Client: The target is a Flavobacteriaceae gamma-glutamylcyclotransferase: MPLLFSYGTLQLPNVQISLFNRFLDGEKDSLSGFKEVKLHIKDPLVVGLSEKETHIIIEPTNNAEDIVHGIIFELTETELIRADNYETDDYKRELAMFESGKEAWVYVRK

The starting nanobody is: QVQLVESGGGLVQVGGSLRLSCVVSGSTFDDALVGWYRQAPGKRREMVADIYNEDIIHYAGSVKGRFTISRDNAKKTSYLQMNNVKPEDTGVYYCRLLLGGLYWGQGTQVTVSS

The two are predicted to dock like this:
């Protein structure tokens, strides 16, 4: 099953039940070389689901001491597509290596 | 700082009952998913039950019908009522909170003896 690292609203139980009709299993992990940036979300469907107008997005740095903390979730390929549709056009999905040694998908600034 | 404190563990005879409590501080509670997990010696930590609200509750197959999870939002507390306990229920029971992060308690030992 695909692994997805979430640092934002995909961690929220209300978002998970709305998108996946279940709660995801997850473990804490961290991603080095990235920093968090605030993003204002205008899409009323995303804001309605998350109940938040300000989301977090990450972008790469040249500094391995910059760390993003989050949760790696195990999900199906179909659920990953639902996550893609939930994330706005500001995000792209890519594979990364995490501090645990796991490889997982992560949404980063396009 | 988010803190989860489990209590109520101990020794219980096969077929007996025990109630575990998890008190949460340093976070909102009403919109969180609260879970109970357990770990027997030499085994991976496994989900026992979780609760989002009175309509959305899940149990592991091994405990369904014997255990009941509940929450009291005013007290920021979750309860796990363990009835008709079996030797395989022995382990350390952990409370888990999922909201804008993932948080664990330190655990409370449950030992089922004959």
């Amino acid at each position: 099953m695909p692994l997805l690292f979430s640092y934002g609203t995909l961690q929220l139980p209300n978002v998970q039940i709305s998108l996946f009709n279940r709660f995801l299993d997850g473990e804490k992990d961290s991603l080095s070389g990235f920093k968090e940036v605030k993003l204002h979300i205008k899409d009323p469907l995303v804001v309605g689901l998350s109940e938040k107008e300000t989301h977090i997005i990450i972008e790469p740095t040249n500094n391995a001491e910059d760390i993003v903390h989050g949760i790696i979730f195990e999900l199906t390929e179909t659920e990953l597509i639902r996550a893609d549709n939930y994330e706005t056009d500001d995000y792209k999905r890519e594979l990364a290596m995490f501090e645990s040694g796991k490889e997982a998908w992560v949404y980063v600034r396009k | 700082q988010v803190q989860l404190v489990e209590s109520g563990g101990g020794l219980v005879q096969v077929g007996g009952s025990l109630r575990l409590s998890c008190v949460v501080s340093g976070s909102t509670f009403d919109d969180a998913l609260v879970g109970w997990y357990r770990q027997a010696p030499g085994k991976r930590r496994e989900m026992v039950a979780d609760i989002y609200n009175e309509d959305i509750i899940h149990y592991a197959g091994s405990v369904k019908g014997r255990f009941t999870i509940s929450r009291d939002n005013a007290k920021k507390t979750s309860y796990l009522q363990m009835n008709n306990v079996k030797p395989e229920d022995t382990g350390v029971y952990y409370c888990r909170l999922l909201l804008g992060g993932l948080y664990w308690g330190q655990g409370t030992q449950v030992t089922v003896s004959s």

Consultant: Every structure and binding outcome here is a prediction, with nothing measured.

Client: Numbering sequentially, binder Tyr52 in CDR2 has no known partner, since the starting design has no reliable pose. Suppose I introduce Y52R. What happens to binding?

Consultant: Predicted binding decreases. Arginine yields no reliable pose either, so contacts cannot explain the drop. The starting design remains the parent sequence.

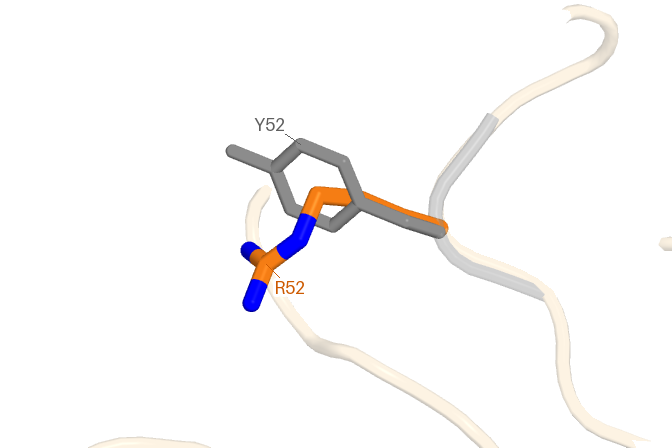
Y52R, with the old binder overlaid on the new pose, old side chain gray and new orange; target residues, blue in close-ups, are too distant to appear. Only one of the repeated predictions is pictured each time, with dashes for its possible hydrogen bonds; only those that persist from model to model count as bonds in the text.

Client: Binder Gly100, in CDR3, likewise has no known partner. Does G100N hurt binding?

Consultant: No, it is predicted to help. A pose emerges, with Asn100 brushing target Gln11 and Leu12. Replacing flexible glycine may steady the loop while offering a little surface for contact. G100N enters the parent sequence.

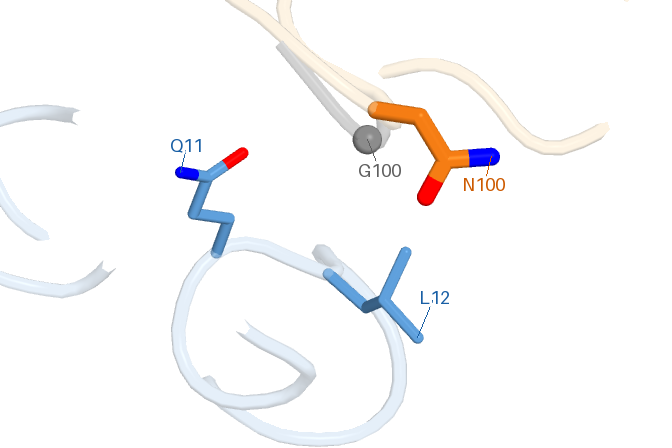
G100N with target Gln11 and Leu12.

Client: Binder Leu99, next door, grazes target Gln11, Leu12 and Pro13. Which direction does binding move with L99K?

Consultant: Sharply downward in the prediction, with no dependable pose left. A charged lysine probably suits the nonpolar Leu12 and Pro13 poorly. Leu99 stays.

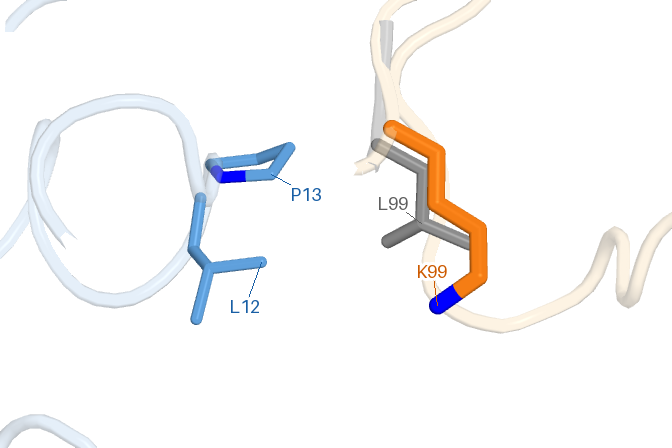
L99K overlaid on the parent pose, with target Leu12 and Pro13.

Client: Binder Leu98, in CDR3, rests against target Phe73. Would you expect L98E to loosen the hold?

Consultant: Yes, the modelled hold loosens greatly, and the pose becomes uncertain. Burying a carboxylate against an aromatic ring is likely costly, so Leu98 stays.

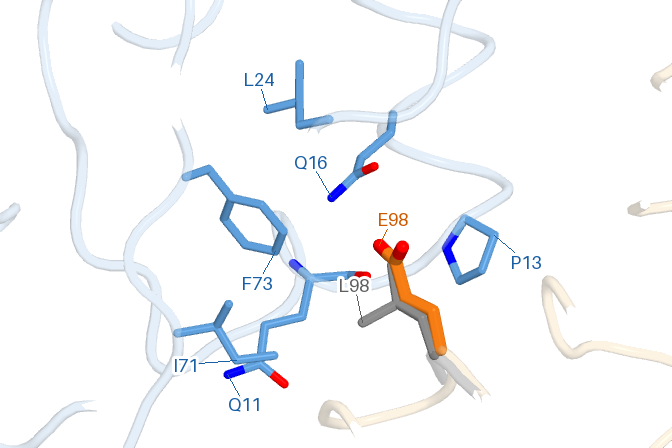
L98E overlaid on the parent pose, with target Gln11, Ile71 and Phe73.

Client: Binder Asp31, in CDR1, grazes target Pro13, and Asn100 brushes Gln11 and Leu12. Binder Leu102, in CDR3, lies against target Glu27, Lys28 and Ile71, with a backbone hydrogen bond to Lys28. What happens with D31Y+N100T+L102I?

Consultant: Predicted binding decreases steeply, and no clear pose survives. Threonine and isoleucine branch close to the backbone and might distort CDR3, but no single change can be blamed. None is kept.

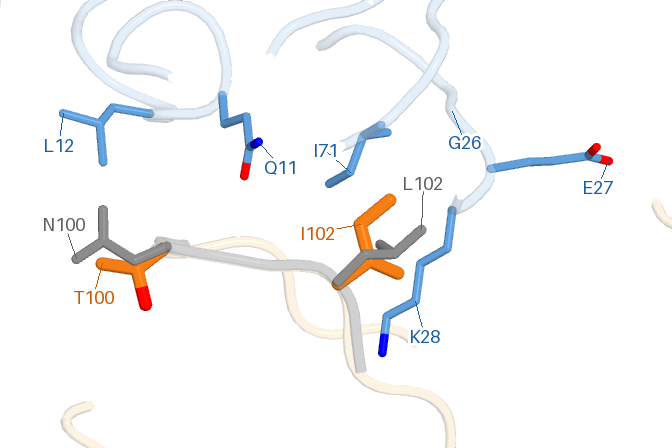
L102I and N100T with target Gln11, Leu12, Lys28 and Ile71.

Client: Binder Ala32, in CDR1, just reaches target Pro13, while Leu99 and Asn100 skim the Gln11 and Leu12 stretch. Does A32S+L99A+N100G hurt binding?

Consultant: Yes, badly, by the prediction, and the binder has no settled placement. The set trims nonpolar surface and undoes the helpful G100N, either of which could contribute. The parent sequence stands.

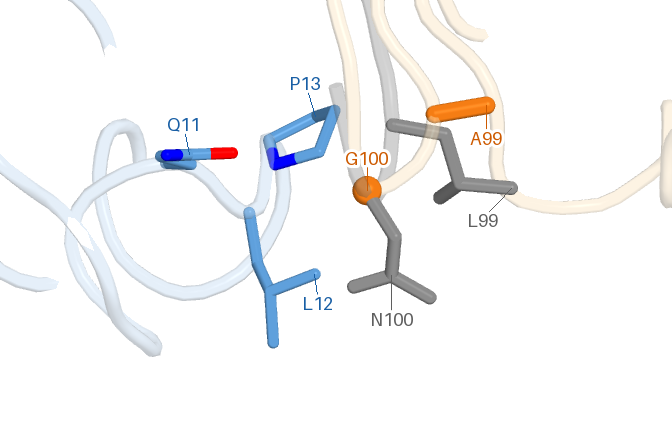
N100G and L99A with target Gln11, Leu12 and Pro13.

Client: Binder Leu99 and Asn100 make those same light contacts, and Leu102 covers target Glu27, Lys28 and Ile71. Which way does binding move with L99I+N100F+L102S?

Consultant: The computed direction is far downward, without a trustworthy pose. Serine may be too small and polar to cover Ile71, though the three effects cannot be separated. The set is dropped.

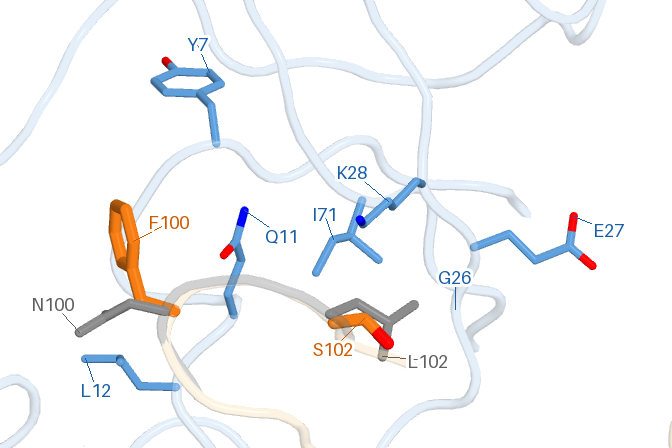
L102S and N100F overlaid on the parent pose, with target Leu12, Lys28 and Ile71.

Client: Binder Asp31 has only marginal contact with target Pro13. Would D31L alone loosen the hold?

Consultant: Yes, it is expected to loosen greatly, leaving no reliable pose. So faint a contact doesn't explain that; aspartate may support the shape or solvation of CDR1. Asp31 stays.

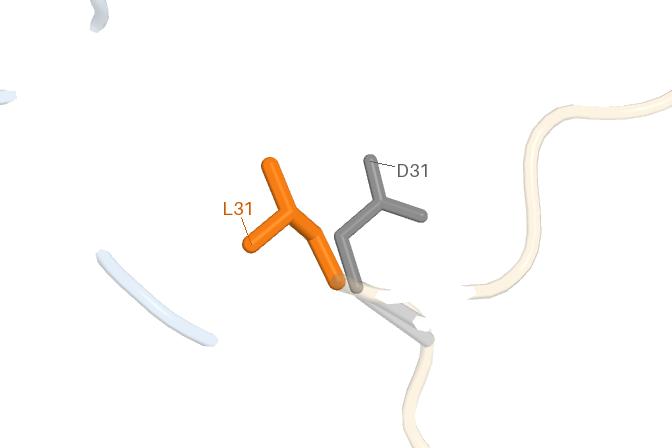
D31L, with no target residue near enough to draw.

Client: Binder Leu33, in CDR1, sits against target Pro13 and Phe23, Leu98 against Phe73, and Leu102 against Glu27, Lys28 and Ile71. Say I introduce L33P+L98K+L102F. What happens?

Consultant: Modelled binding falls heavily and the pose is lost. Proline constrains the backbone, lysine brings charge to a nonpolar contact, and phenylalanine adds bulk. Any could be responsible, and none is kept.

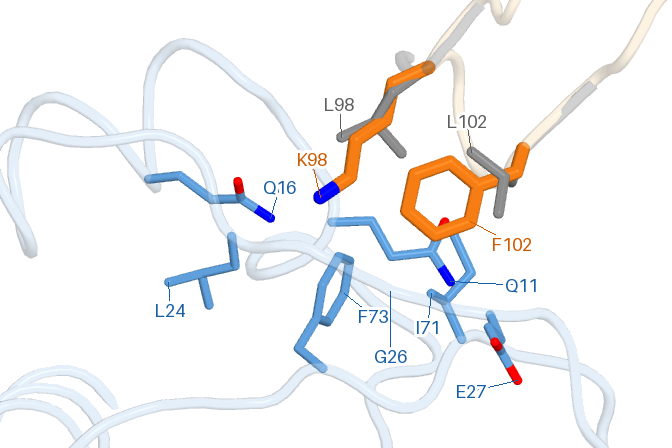
L98K and L102F overlaid on the parent pose, with target Glu27, Ile71 and Phe73.

Client: Binder Gly101, in CDR3, hydrogen-bonds to target Gln11 through its backbone. Does G101K hurt binding?

Consultant: Yes, the prediction is much worse, with no convincing pose. The close backbone approach may leave no room for a long side chain, or require a bend that favors glycine. Gly101 stays.

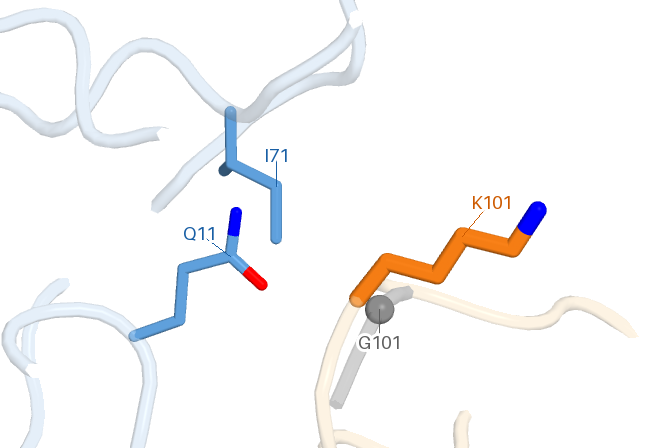
G101K overlaid on the parent pose, with target Gln11 and Ile71.

Client: Binder Arg96, at the base of CDR3, skims target Leu24, Asp25 and Gly26, and Asn100 still brushes Gln11 and Leu12. Which direction with R96K+N100F?

Consultant: Upward, in the prediction. Lys96 makes no consistent target contact, but Phe100 settles against target Gly8, Thr9, Leu12 and Lys52, and binder Leu99 now packs against Leu12. Broader nonpolar contact is a plausible reason, although this trial doesn't isolate it. Both changes join the parent sequence. N100F also appeared in an unfavorable set earlier, so a combined loss doesn't condemn each member.

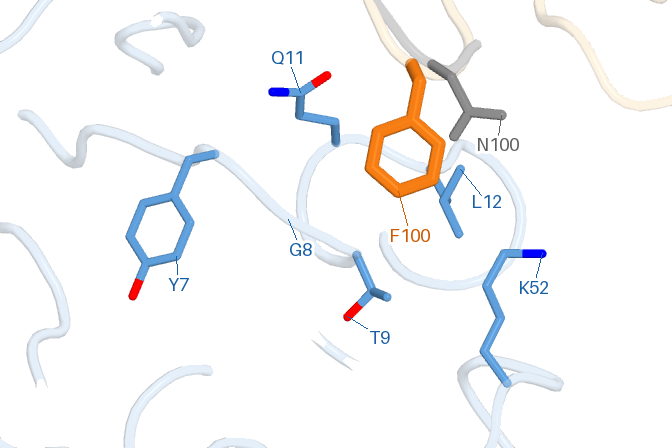
N100F with target Gly8, Thr9, Leu12 and Lys52.

Client: Binder Leu33 and Tyr52 both press against target Pro13 and Phe23. Would you expect L33V+Y52F to loosen the hold?

Consultant: Yes, the predicted hold is much looser. Val33 and Phe52 keep those partners, yet binder Leu99 loses its packing against Leu12, and Phe100 against Thr9. Perhaps the shorter side chain or missing hydroxyl shifts the binder enough to disturb CDR3. Neither change is kept.

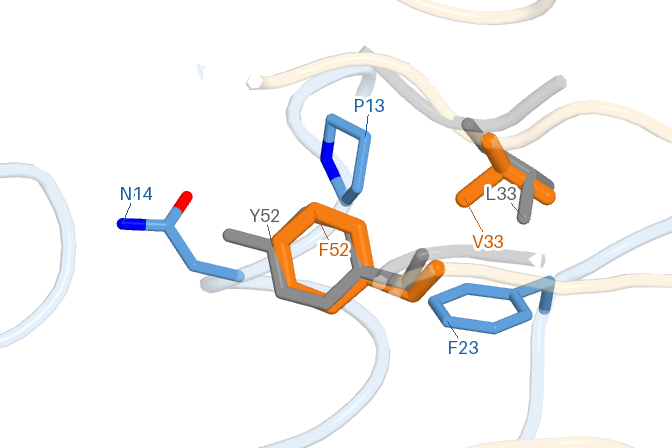
Y52F and L33V with target Pro13, Asn14 and Phe23.

Client: Binder Phe100 covers target Gly8, Thr9, Leu12 and Lys52. If I introduce F100G, what happens to binding?

Consultant: It decreases sharply in the prediction. Gly100 only grazes Gln11 and Leu12, and binder Leu99 no longer packs against Leu12. Binder Tyr37 gains a hydrogen bond to target Asp25 and Leu102 gains packing against Lys28, without making up the loss. This single change suggests that a side chain at 100 helps seat the loop. Phe100 stays.

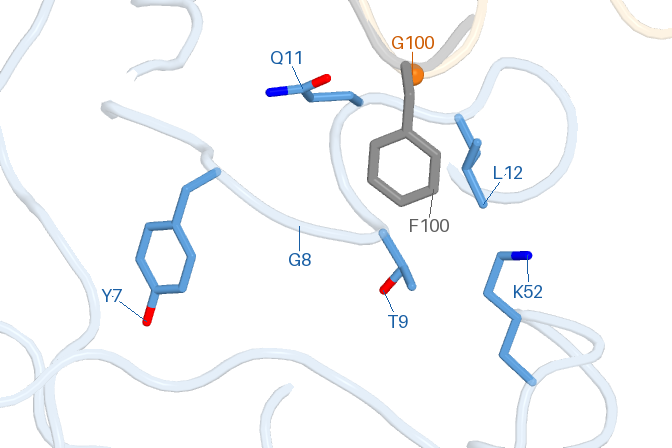
F100G with target Gly8, Thr9, Leu12 and Lys52.

Client: Binder Asp50, in CDR2, just reaches target Phe23, Leu99 leans on Leu12, and Gly101 bonds to Gln11. Does D50Y+L99I+G101Q hurt binding?

Consultant: Yes, severely in the model, which finds no dependable pose. Losing Gly101 is a suspect, given G101K, but the other changes may contribute. The parent sequence is unchanged.

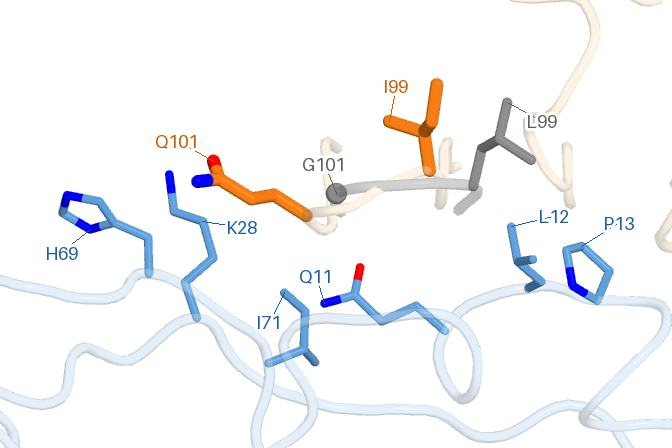
L99I and G101Q with target Gln11, Leu12 and Ile71.

Client: Binder Asp31 grazes target Pro13, Tyr52 lies against Pro13 and Phe23, and Phe100 spans Gly8, Thr9, Leu12 and Lys52. Where does binding go with D31E+Y52P+F100V?

Consultant: Far downward, as computed, with the pose unresolved. Two contacting rings give way to smaller residues, and proline may also bend CDR2. Their shares are unknown, and the set is discarded.

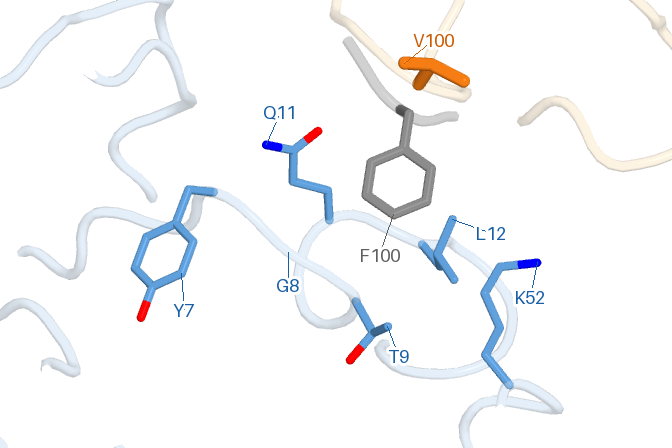
F100V overlaid on the parent pose, with target Gly8, Thr9, Leu12 and Lys52.

Client: Binder His58, in CDR2, rests on target Phe23, Leu99 on Leu12, and Phe100 on Gly8, Thr9, Leu12 and Lys52. Would H58F+L99Y+F100L loosen the hold?

Consultant: No, it is predicted to tighten it. Phe58 reaches target Ile17 as well as Phe23, Tyr99 and Leu100 both pack against Leu12, and binder framework Tyr37 hydrogen-bonds to target Asp25. A less polar ring at 58 plausibly suits that hydrophobic patch, but no change earns individual credit. All three enter the parent sequence, even though position 100 now touches less.

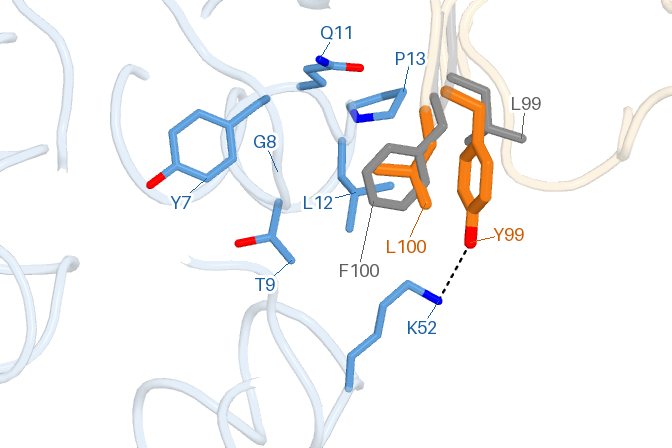
F100L and L99Y with target Gly8, Thr9, Leu12 and Pro13.

Client: Binder Ile56, in CDR2, sits against target Ile17 and Phe23. Leu98 now skims target Gln11, Pro13, Gln16 and Ile71, and Tyr99 lies on Leu12. What happens with I56L+L98I+Y99W?

Consultant: Expected binding decreases greatly, and no reliable pose remains. The chemistry is similar, so altered branching or a larger ring may spoil the fit somewhere. None is carried forward.

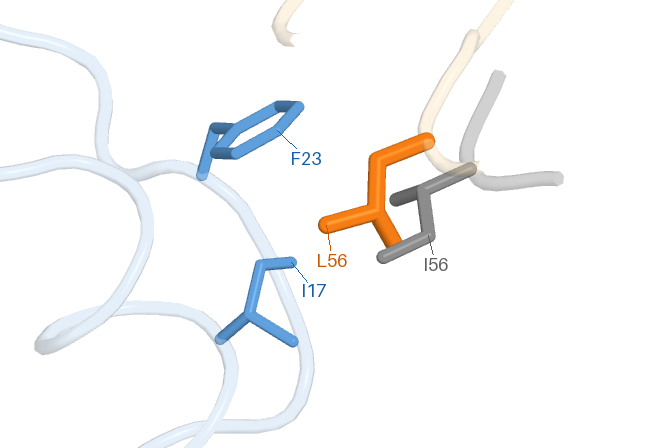
I56L with target Ile17 and Phe23.

Client: Binder Tyr52 contacts target Pro13, Asn14 and Phe23, Phe58 contacts Ile17 and Phe23, and Tyr99 contacts Leu12. Does Y52F+F58A+Y99D hurt binding?

Consultant: Yes, the predicted loss is large and the placement becomes uncertain. Removing the ring at 58 and putting charge beside Leu12 are both plausible causes, and Y52F may add to them. The parent sequence stands.

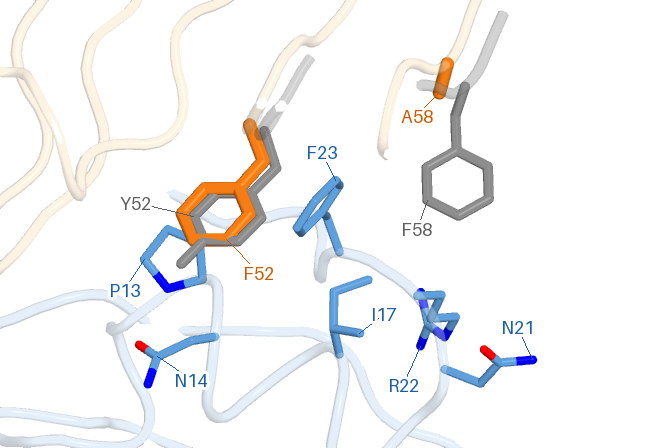
Y52F and F58A with target Pro13, Asn14, Ile17 and Phe23.

Client: Binder Leu33 still nestles against target Pro13 and Phe23. Which direction does binding move with L33D?

Consultant: Steeply downward in the prediction, with no credible pose. Aspartate would probably give up water without finding a polar partner between those rings. Leu33 stays.

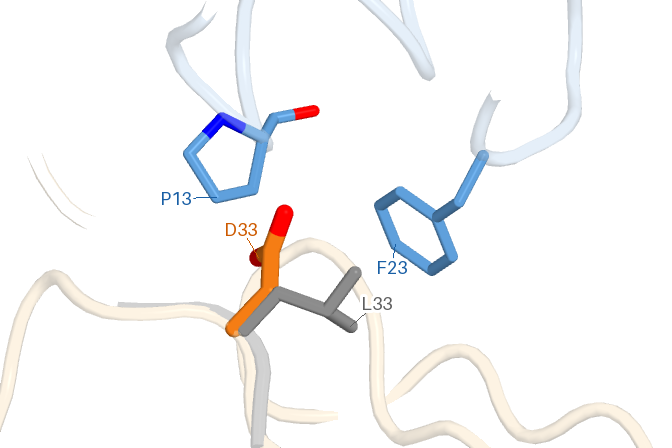
L33D overlaid on the parent pose, with target Pro13 and Phe23.

Client: Which design comes out best overall?

Consultant: The one carrying H58F+R96K+L99Y+G100L relative to the start. Its predicted binding is far better, though its modelled interface is only moderately certain. The sequence is: QVQLVESGGGLVQVGGSLRLSCVVSGSTFDDALVGWYRQAPGKRREMVADIYNEDIIFYAGSVKGRFTISRDNAKKTSYLQMNNVKPEDTGVYYCKLLYLGLYWGQGTQVTVSS

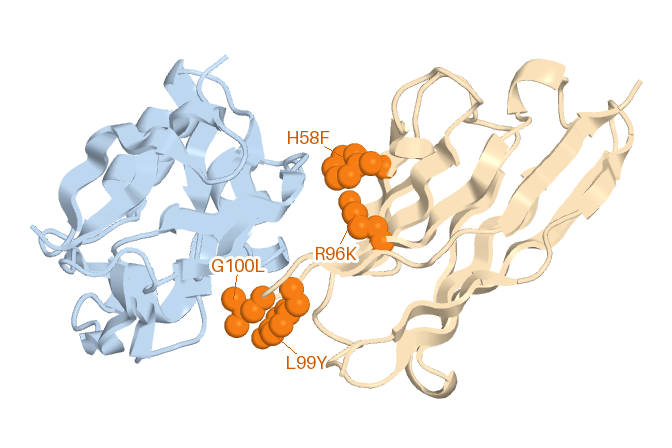
The final complex, target pale blue and binder pale orange, with side chains that differ from the start as orange spheres.

Client: What does this target want from a binder?

Consultant: The predictions favor nonpolar and aromatic cover over two neighboring areas. Around target Pro13, Ile17 and Phe23, that comes from binder Leu33, Tyr52, Ile56 and Phe58. At target Leu12, they favor leucine or tyrosine at binder 99 and leucine or phenylalanine at 100, with the best pairing, Tyr99 and Leu100, seen only alongside Phe58.

They also favor keeping binder Gly101, whose backbone bonds to target Gln11, and Leu102, which lies against Glu27 and Ile71 and makes a backbone bond to Lys28. Binder Tyr37 adds a hydrogen bond to target Asp25.

The clearest things to avoid, from single changes, are aspartate at binder 33, glutamate at 98, lysine at 99 or 101, glycine at 100, leucine at 31 and, less strongly, arginine at 52. Even conservative swaps fare poorly in some combinations, so the predictions seem to favor a close match in shape as well as chemistry.